The binder, an antibody Fv, covers a mostly helical surface on a DUF3791 domain-containing protein from Lentisphaerota. Hydrophobic side chains lie among charged ones there, with loop residues alongside.

Target sequence: MEKKTESEEKLLFTSFCIEEYKAQHGLTGEDVVKLFEKYGVTDYLMAGFDVLHTLGRKMILADIDKFIETRRRKK

Starting Fv: VH: QVQLKESGPGLVQPSQTLSLTCTVSGFSLTESDVNWVRQATGRGLEWMGGVQYDGSTDYNSALKSRLTITRDTSKSQVFLKMHSLQSEDTATYYCARNDTSFWLLQNTLDAWGQGTTVTVSS VL: DIQMTQSPASLSASLGETVTIECRASEDIDDLLAWYQQKPGKSPQLLIYNTFLHGTGVPSRFSGSGSGTQYSLKINSLQSEDVASYFCQHSYTDVLTFGGGTKLELK

Modelled complex:
Amino acid sequence: MEKKTESEEKLLFTSFCIEEYKAQHGLTGEDVVKLFEKYGVTDYLMAGFDVLHTLGRKMILADIDKFIETRRRKK
Amino acid sequence: QVQLKESGPGLVQPSQTLSLTCTVSGFSLTESDVNWVRQATGRGLEWMGGVQYDGSTDYNSALKSRLTITRDTSKSQVFLKMHSLQSEDTATYYCARNDTSFWLLQNTLDAWGQGTTVTVSS
Amino acid sequence: DIQMTQSPASLSASLGETVTIECRASEDIDDLLAWYQQKPGKSPQLLIYNTFLHGTGVPSRFSGSGSGTQYSLKINSLQSEDVASYFCQHSYTDVLTFGGGTKLELK
């Protein structure tokens, strides 16, 4: 049985965040993916995996909301 | 289930005051904004004003001098009072909710009442 | 105030066609744009917000796009229940402004 790679663990974490964010805000999965791509959330989650995956559900979803909000205001 | 329902007189004479009530259910007025929007027959939508979750109000500058929006949170009601009606005020009047729980929905109208038609006869 | 200019004012199309409705803001609204659908004799309903996010229960054949001052609503595979008026609205400030509307009819 082959161990999961770090890349596989990061993808699973990102998928978890998409599903939880989708459920929290009543969005479709496709809309969440577009939103995350637009504001660079996927890259943020993968780059910060070591710390972010240790957060509770409420904390990570609130962190994602704040991350997007901050990028929007850079106009 | 979120619902909004407008009520008030259907026929008003010129120069009189319009009083409308929006009765809401399925959400608290302390957790959402409620706005009034009107539409003359076959025309576009005109935002009139609204009351925010914290009780503060905003008005369309063109209507502000004769328009007052208030609420009673314990009765789940929002009120519109507009003075000095003229024929151009003939329209369907809607109340609509802005859900404040998701920041990307800010200043959008995610739930609407069925509307009430007001005719100002000359 | 931010003015919203919508085109076309009316549109006729056949079932199964793809149609596009345009909306232009008088200044950059940072993708904070919503679309509403109003079927004949009914109240408006939220269709799209934040340029591309779908309102509850909105079919995927509706899609929104744009940035800055220029935005579009696209309806793929037009169906009879899509006969309606469509309005854009910026959500960028607390003073809400709507486009003039587009009346969509079947040929």
């Amino acid at each position: 049985m082959e161990k999961k790679t770090e890349s596989e663990e990061k993808l699973l974490f990102t998928s978890f965040c998409i599903e939880e964010y989708k459920a929290q805000h009543g969005l479709t999965g496709e809309d969440v993916v577009k939103l995350f791509e637009k504001y660079g959330v996927t890259d943020y989650l993968m780059a910060g995996f070591d710390v972010l995956h240790t957060l509770g559900r409420k904390m990570i979803l609130a962190d994602i909301d704040k991350f997007i909000e901050t990028r929007r205001r850079k106009k | 289930q979120v619902q909004l329902k407008e009520s008030g007189p259907g026929l008003v004479q010129p120069s009189q005051t319009l009083s409308l009530t929006c009765t809401v259910s399925g959400f608290s007025l302390t957790e959402s904004d409620v706005n009034w929007v009107r539409q003359a027959t076959g025309r576009g939508l005109e935002w009139m004003g609204g009351v925010q979750y914290d009780g503060s109000t905003d008005y369309n500058s063109a209507l502000k001098s004769r328009l007052t929006i208030t609420r009673d949170t314990s009765k789940s009601q929002v009120f519109l009072k507009m003075h000095s009606l003229q024929s151009e005020d003939t329209a369907t009047y809607y109340c609509a909710r802005n859900d404040t729980s998701f920041w990307l929905l800010q200043n959008t109208l995610d739930a609407w009442g069925q509307g009430t038609t007001v005719t100002v006869s000359s | 105030d931010i003015q919203m200019t919508q085109s076309p004012a009316s549109l006729s199309a056949s079932l199964g066609e793809t149609v596009t409705i345009e909306c232009r803001a008088s200044e950059d609204i940072d993708d904070l744009l919503a679309w509403y659908q109003q079927k004949p004799g009914k109240s408006p309903q939220l269709l799209i917000y934040n340029t591309f996010l779908h309102g509850t229960g909105v079919p995927s054949r509706f899609s929104g796009s744009g940035s800055g001052t220029q935005y579009s609503l696209k309806i793929n595979s037009l169906q009879s229940e899509d006969v309606a008026s469509y309005f854009c609205q910026h959500s960028y400030t607390d003073v809400l402004t709507f486009g003039g509307g587009t009346k969509l009819e079947l040929k």

H: and L: mark the binder's heavy and light chains, each numbered sequentially, and unprefixed residues belong to the target. Every structure and outcome here comes from prediction, and nothing is measured at the bench.

## Mutant 1: L:L32V

L:L32, in CDR-L1, rests against R72. With valine, the model finds binding about as likely as before, and the starting Fv remains the working design. The shorter side chain only grazes R72, and the backbone of L:D30 loses its hydrogen bond to that arginine. Neither contact seems critical.

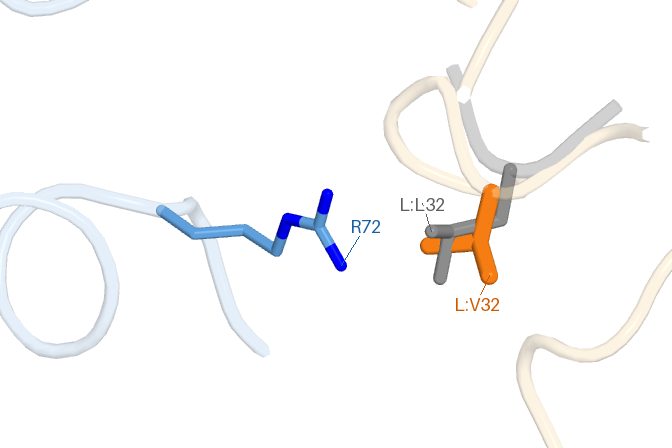
L:L32V beside R72, with the old side chain in gray, the new one in orange and target residues in blue. These views use one predicted model apiece and draw its polar contacts as dashes; the description keeps to bonds found in a majority of the models.

## Mutant 2: L:D31M

L:D31, also in CDR-L1, forms a salt bridge with K38. The mutant is less likely to bind, by the model, and is dropped. Methionine still lies against K38, but nonpolar contact is probably a poor substitute for the charge pair.

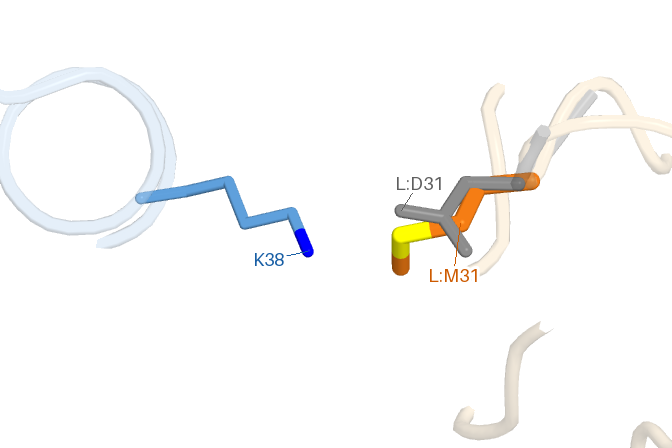
L:D31M with K38.

## Mutant 3: H:F102N/L:G55K

H:F102, in CDR-H3, leans on H25 and L27, while L:G55, in CDR-L2, has no lasting target contact. The model rates this pair more likely to bind, and it becomes the working design.

H:N102 hydrogen-bonds to H25, and L:K55 stays clear of the target. The pose shifts: H:L104 reaches H25, L:D28 pairs with R73, and L:D31 adds packing against K38, while the L:D30 backbone bond to R72 disappears. A polar partner may suit H25, but the two mutations cannot be credited separately.

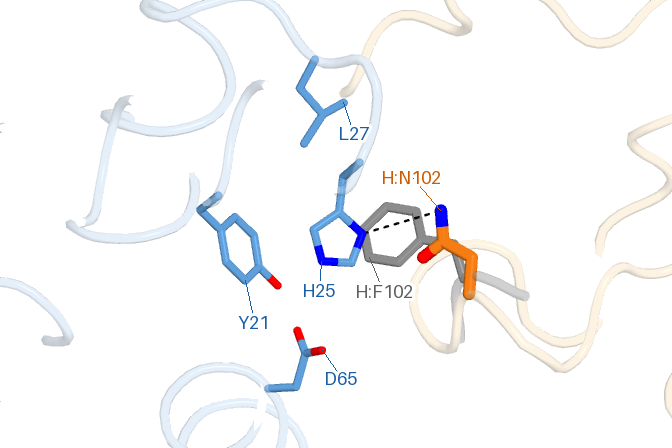
H:F102N among Y21, H25, L27 and D65.

## Mutant 4: L:D31P

L:D31 now both lies along K38 and pairs with its charge. Proline lowers the predicted likelihood of binding and is not kept. It touches K38 and R72, while L:D30 takes over the salt bridge and gives up its contacts with R73. As with methionine, losing the acid at this position is the likely cost, and a neighbor apparently cannot make up for it.

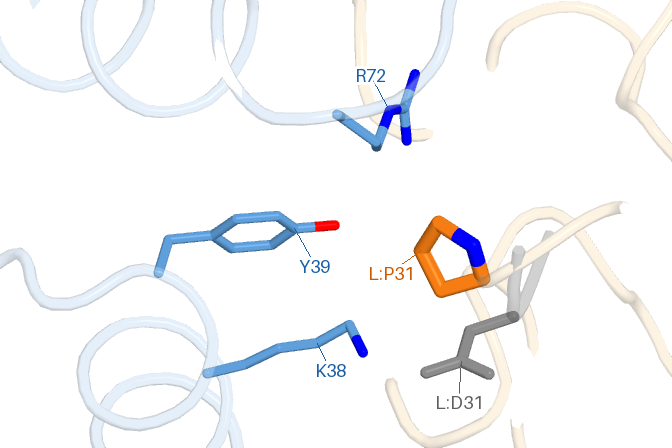
L:D31P with K38, Y39 and R72.

## Mutant 5: L:H54N

L:H54, in CDR-L2, hydrogen-bonds to the target's D31 through both backbone and side chain. By the model, the mutant is far less likely to bind, so histidine stays. No reliable pose emerges to inspect. Asparagine can also donate hydrogen bonds, which suggests that the reach and shape of the ring matter.

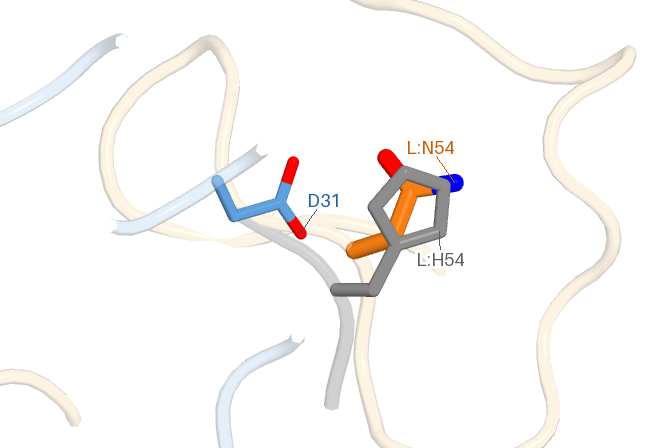
L:H54N near the target's D31.

## Mutant 6: L:Y49W

The framework residue L:Y49 just brushes H25 and L27. Tryptophan makes binding less likely in the model and is set aside. It retains only a faint touch on L27. Such slight contacts do not explain the result, though the tyrosine may help support the adjoining CDR-L2.

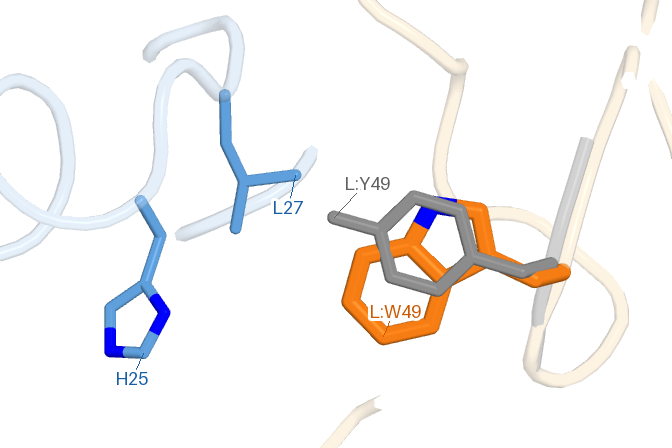
L:Y49W beside H25 and L27.

## Mutant 7: L:D28Q/L:Y92E

L:D28, in CDR-L1, forms a salt bridge with R73, and L:Y92, in CDR-L3, grazes K74. Predicted binding is about as likely as before, and the working design stands. Neither new residue holds a target contact. H:L104 also leaves L35, and L:D30 loses its bond to the R73 backbone. The L:D28 salt bridge looks dispensable, at least in this combination.

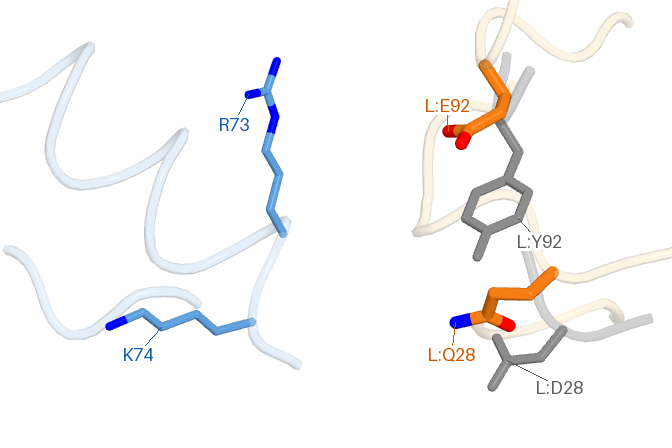
L:D28Q/L:Y92E with R73 and K74.

## Mutant 8: L:Y49K

This mutation again replaces the tyrosine that skims H25 and L27. The model judges the mutant much less likely to bind, and it is discarded. It has no dependable pose. With both a larger ring and a flexible cation faring badly, tyrosine may provide a structural fit that its target contacts do not reveal.

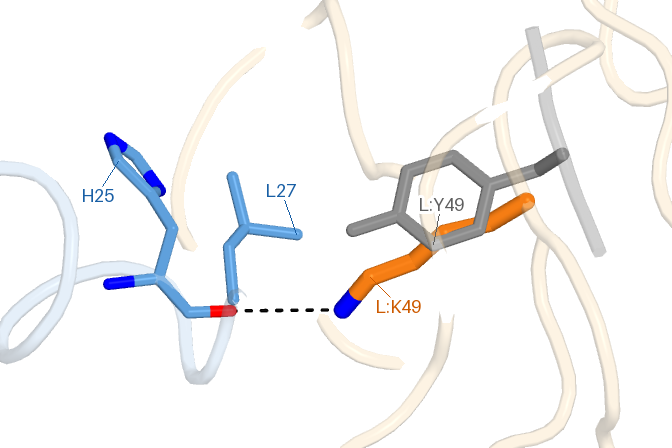
L:Y49K near H25 and L27.

## Mutant 9: L:Y92R

L:Y92 makes only its glancing contact with K74. Arginine leaves the modelled chance of binding essentially unchanged and is not adopted. It finds no steady partner, and both L:D28 and L:D30 let go of R73. This edge of the interface seems tolerant of rearrangement.

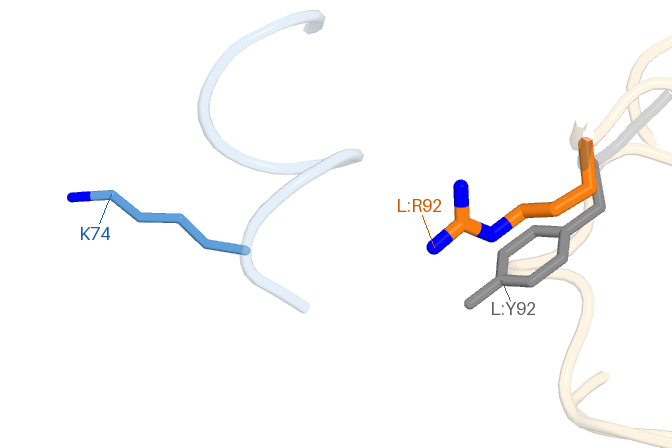
L:Y92R with K74.

## Mutant 10: H:W103V

H:W103, in CDR-H3, hydrogen-bonds to D65 and spreads across D65, I68, E69 and R72. The valine mutant is more likely to bind, by the model, and takes over as the working design.

H:V103 still touches D65 and E69, and its backbone hydrogen-bonds to R72. Elsewhere, L:L53 gains contact with L35. A compact side chain may let the loops settle better against the helices, outweighing the contacts lost with the indole.

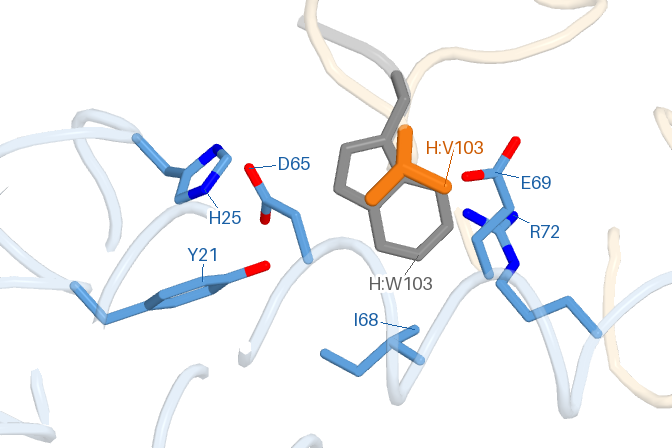
H:W103V among Y21, H25, D65, I68, E69 and R72.

## Mutant 11: L:H54R/L:T93L

L:H54 holds the target's D31 by backbone and side chain, while L:T93, in CDR-L3, has no regular partner. Binding becomes less likely in the model, and neither mutation is kept.

L:R54 preserves the backbone bond and forms salt bridges with the target's E30 and D31, and L:L93 brushes K75. These contacts look favorable and do not account for the decline. A preference for histidine would agree with L:H54N, but L:T93L could also contribute.

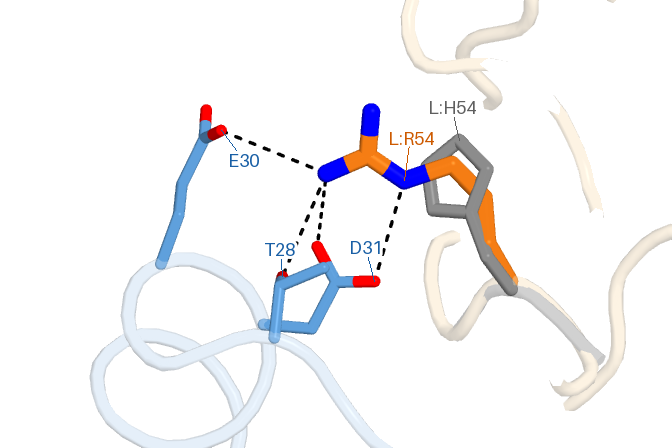
L:H54R with the target's T28, E30 and D31.

## Mutant 12: L:Y92F

In the current working design, L:Y92 lightly touches R73 and K74. The model sees phenylalanine as about equally likely to bind, so tyrosine remains. L:F92 lies along R73, K74 and K75 and makes a main-chain hydrogen bond with K75. Added contact with this possibly mobile tail seems to be worth little here.

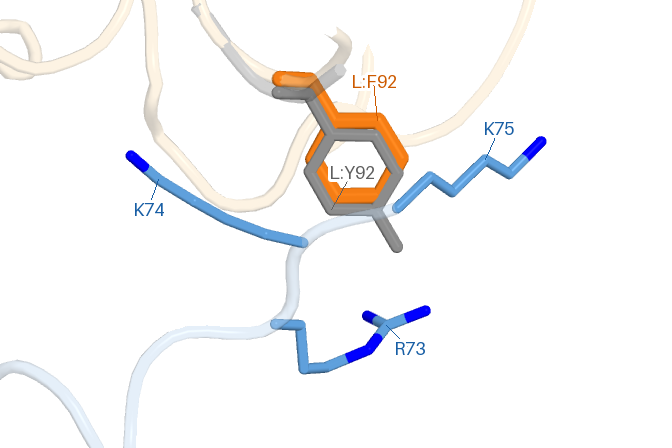
L:Y92F with R73, K74 and K75.

## Mutant 13: L:D31N/L:L53D

L:D31 pairs with K38, and L:L53, in CDR-L2, nestles against the target's L27, D31 and L35. The predicted likelihood of binding falls sharply, and the pair is dropped. The model settles on no trustworthy pose. One mutation neutralizes the partner of K38, and the other brings an acid toward two leucines and an aspartate. Either could be responsible.

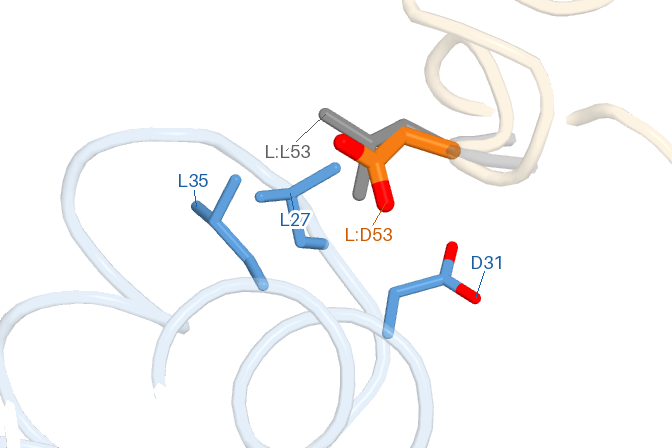
L:L53D overlaid on the earlier design's pose, with the target's L27, D31 and L35.

## Mutant 14: L:Y92S

Serine replaces the ring that skims R73 and K74. The mutant is about as likely to bind, by the model, and the working design is unchanged. L:S92 has no persistent target contact. Acidic, basic, aromatic and small residues have now all been tolerated, which suggests this side chain contributes little.

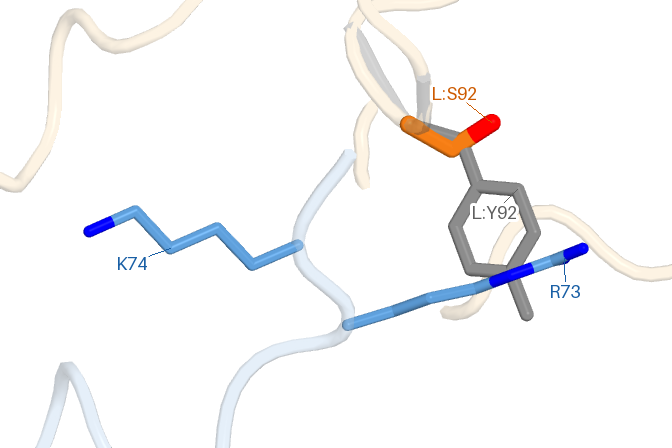
L:Y92S with R73 and K74.

## Mutant 15: L:D31W/L:L53R

L:D31 supplies the salt bridge to K38, and L:L53 covers the target's L27, D31 and L35. The model considers this mutant far less likely to bind, and both original residues stay. No credible pose results. Tryptophan cannot pair with the lysine's charge, and arginine may fit poorly between the leucines, but the effects are not separable.

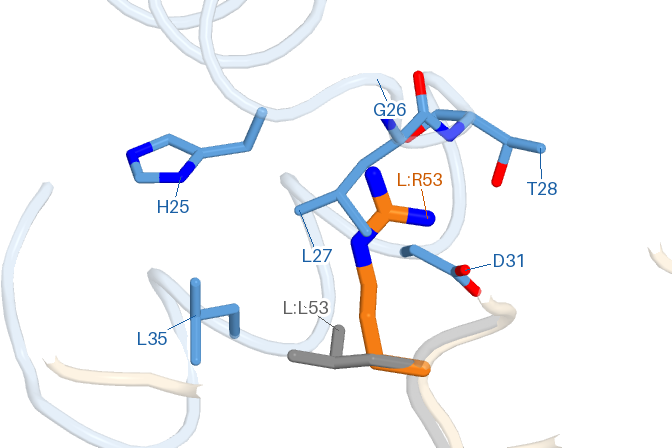
L:L53R overlaid on the earlier design's pose, with the target's H25, G26, L27, T28, D31 and L35.

## Mutant 16: L:L53N

Here only the leucine touching the target's L27, D31 and L35 changes. Binding is much less likely by the model, and the mutation is rejected. The pose is again unresolved. Asparagine is close to leucine in size, so lost hydrophobic character is the probable cause. That loss could also suffice to explain both double mutants involving L:L53.

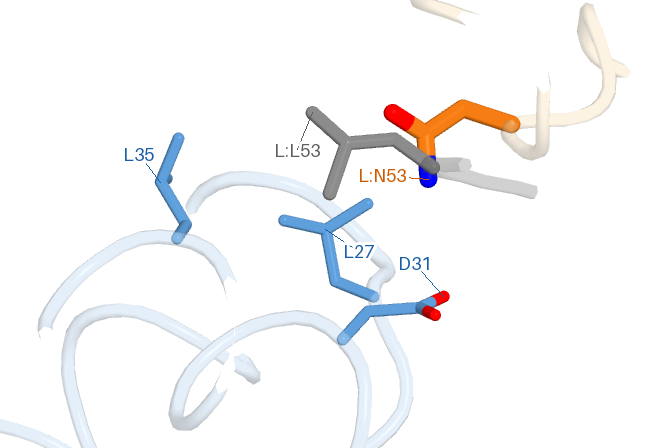
L:L53N near the target's L27, D31 and L35.

## Mutant 17: H:N107Y

H:N107, in CDR-H3, makes no sustained contact with the target. Tyrosine raises the modelled likelihood of binding and joins the working design. Its ring lies against R73, and the backbone of L:S91 gains a hydrogen bond to the same residue. Aromatic rings pair well with arginine, and this one may hold R73 in place between the two chains.

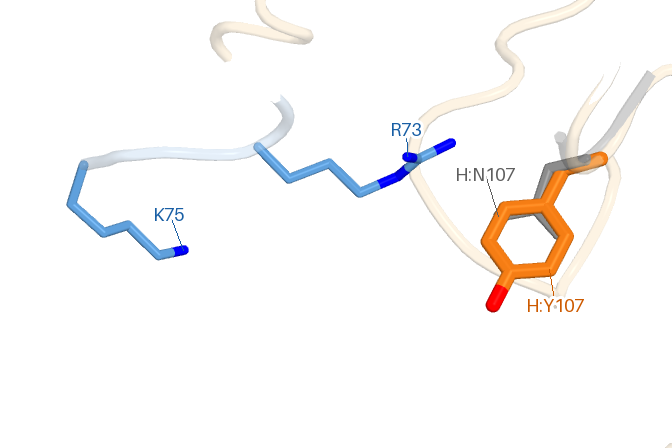
H:N107Y with R73 and K75.

## Mutant 18: L:D30L/L:N50Q

L:D30, in CDR-L1, hydrogen-bonds to the R73 backbone, and L:N50, in CDR-L2, to R72. The pair is less likely to bind, by the model, and is not carried forward.

L:Q50 keeps the bond to R72, while L:L30 rests on R72 and leaves R73. H:Q106, H:Y107 and L:L32 all lose R73 as well. Loosening this cluster is the likely cost, though it cannot be assigned to either mutation alone.

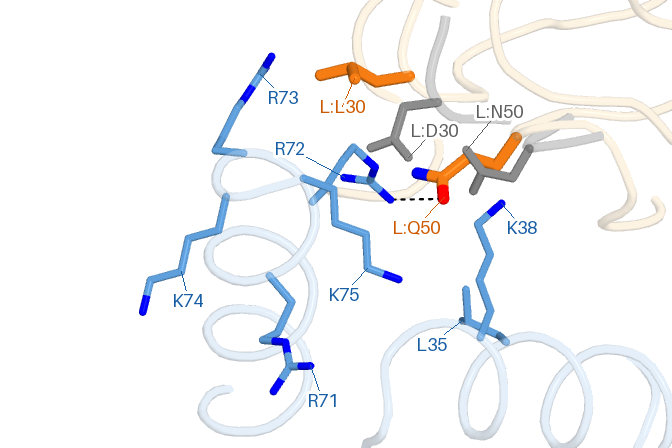
L:D30L/L:N50Q with L35, K38, R71, R72, R73, K74 and K75.

## The resulting design

The best design is mutant 17, carrying H:F102N/H:W103V/H:N107Y/L:G55K. The model places it confidently and finds it far more likely to bind than the starting Fv.

Final Fv: VH: QVQLKESGPGLVQPSQTLSLTCTVSGFSLTESDVNWVRQATGRGLEWMGGVQYDGSTDYNSALKSRLTITRDTSKSQVFLKMHSLQSEDTATYYCARNDTSNVLLQYTLDAWGQGTTVTVSS VL: DIQMTQSPASLSASLGETVTIECRASEDIDDLLAWYQQKPGKSPQLLIYNTFLHKTGVPSRFSGSGSGTQYSLKINSLQSEDVASYFCQHSYTDVLTFGGGTKLELK

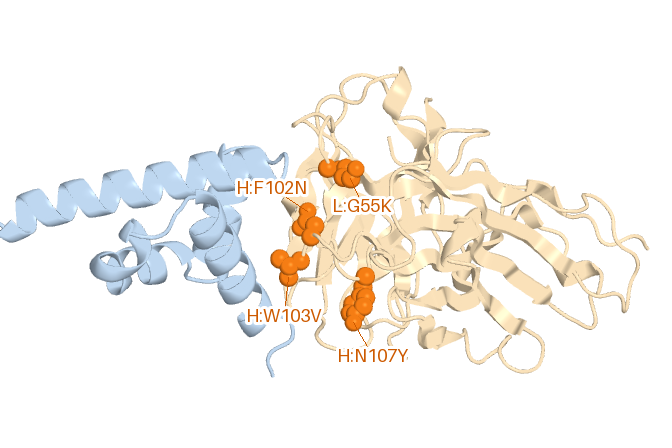
The final complex, with the target in pale blue, the binder in pale orange and side chains that differ from the start as orange spheres.

## What the predictions favor

On the light chain, the predictions favor a hydrophobic leucine at L:53 by L27, histidine at L:54 to bond with the target's D31, an acid at L:31 facing K38, and tyrosine at framework position L:49. L:F52 also covers K34, L35 and K38, though it is never varied.

In CDR-H3, they favor compact valine at H:103 over D65 and E69, and an aromatic ring at H:107 against R73. Asparagine at H:102 appears to suit H25, but its gain is seen only together with L:G55K. The untested H:L104 sits against Y21, H25 and L35. Around the arginines, the preferred design keeps L:N50 bonded to R72, and H:Q106, L:D30 and L:S91 bonded to R73.

The changes to avoid are polar or charged residues at L:53, loss of the acid at L:31, replacement of L:H54 or L:Y49, and disruption of the cluster around R73. L:92 accepts varied side chains, and extra contacts there bring no predicted gain.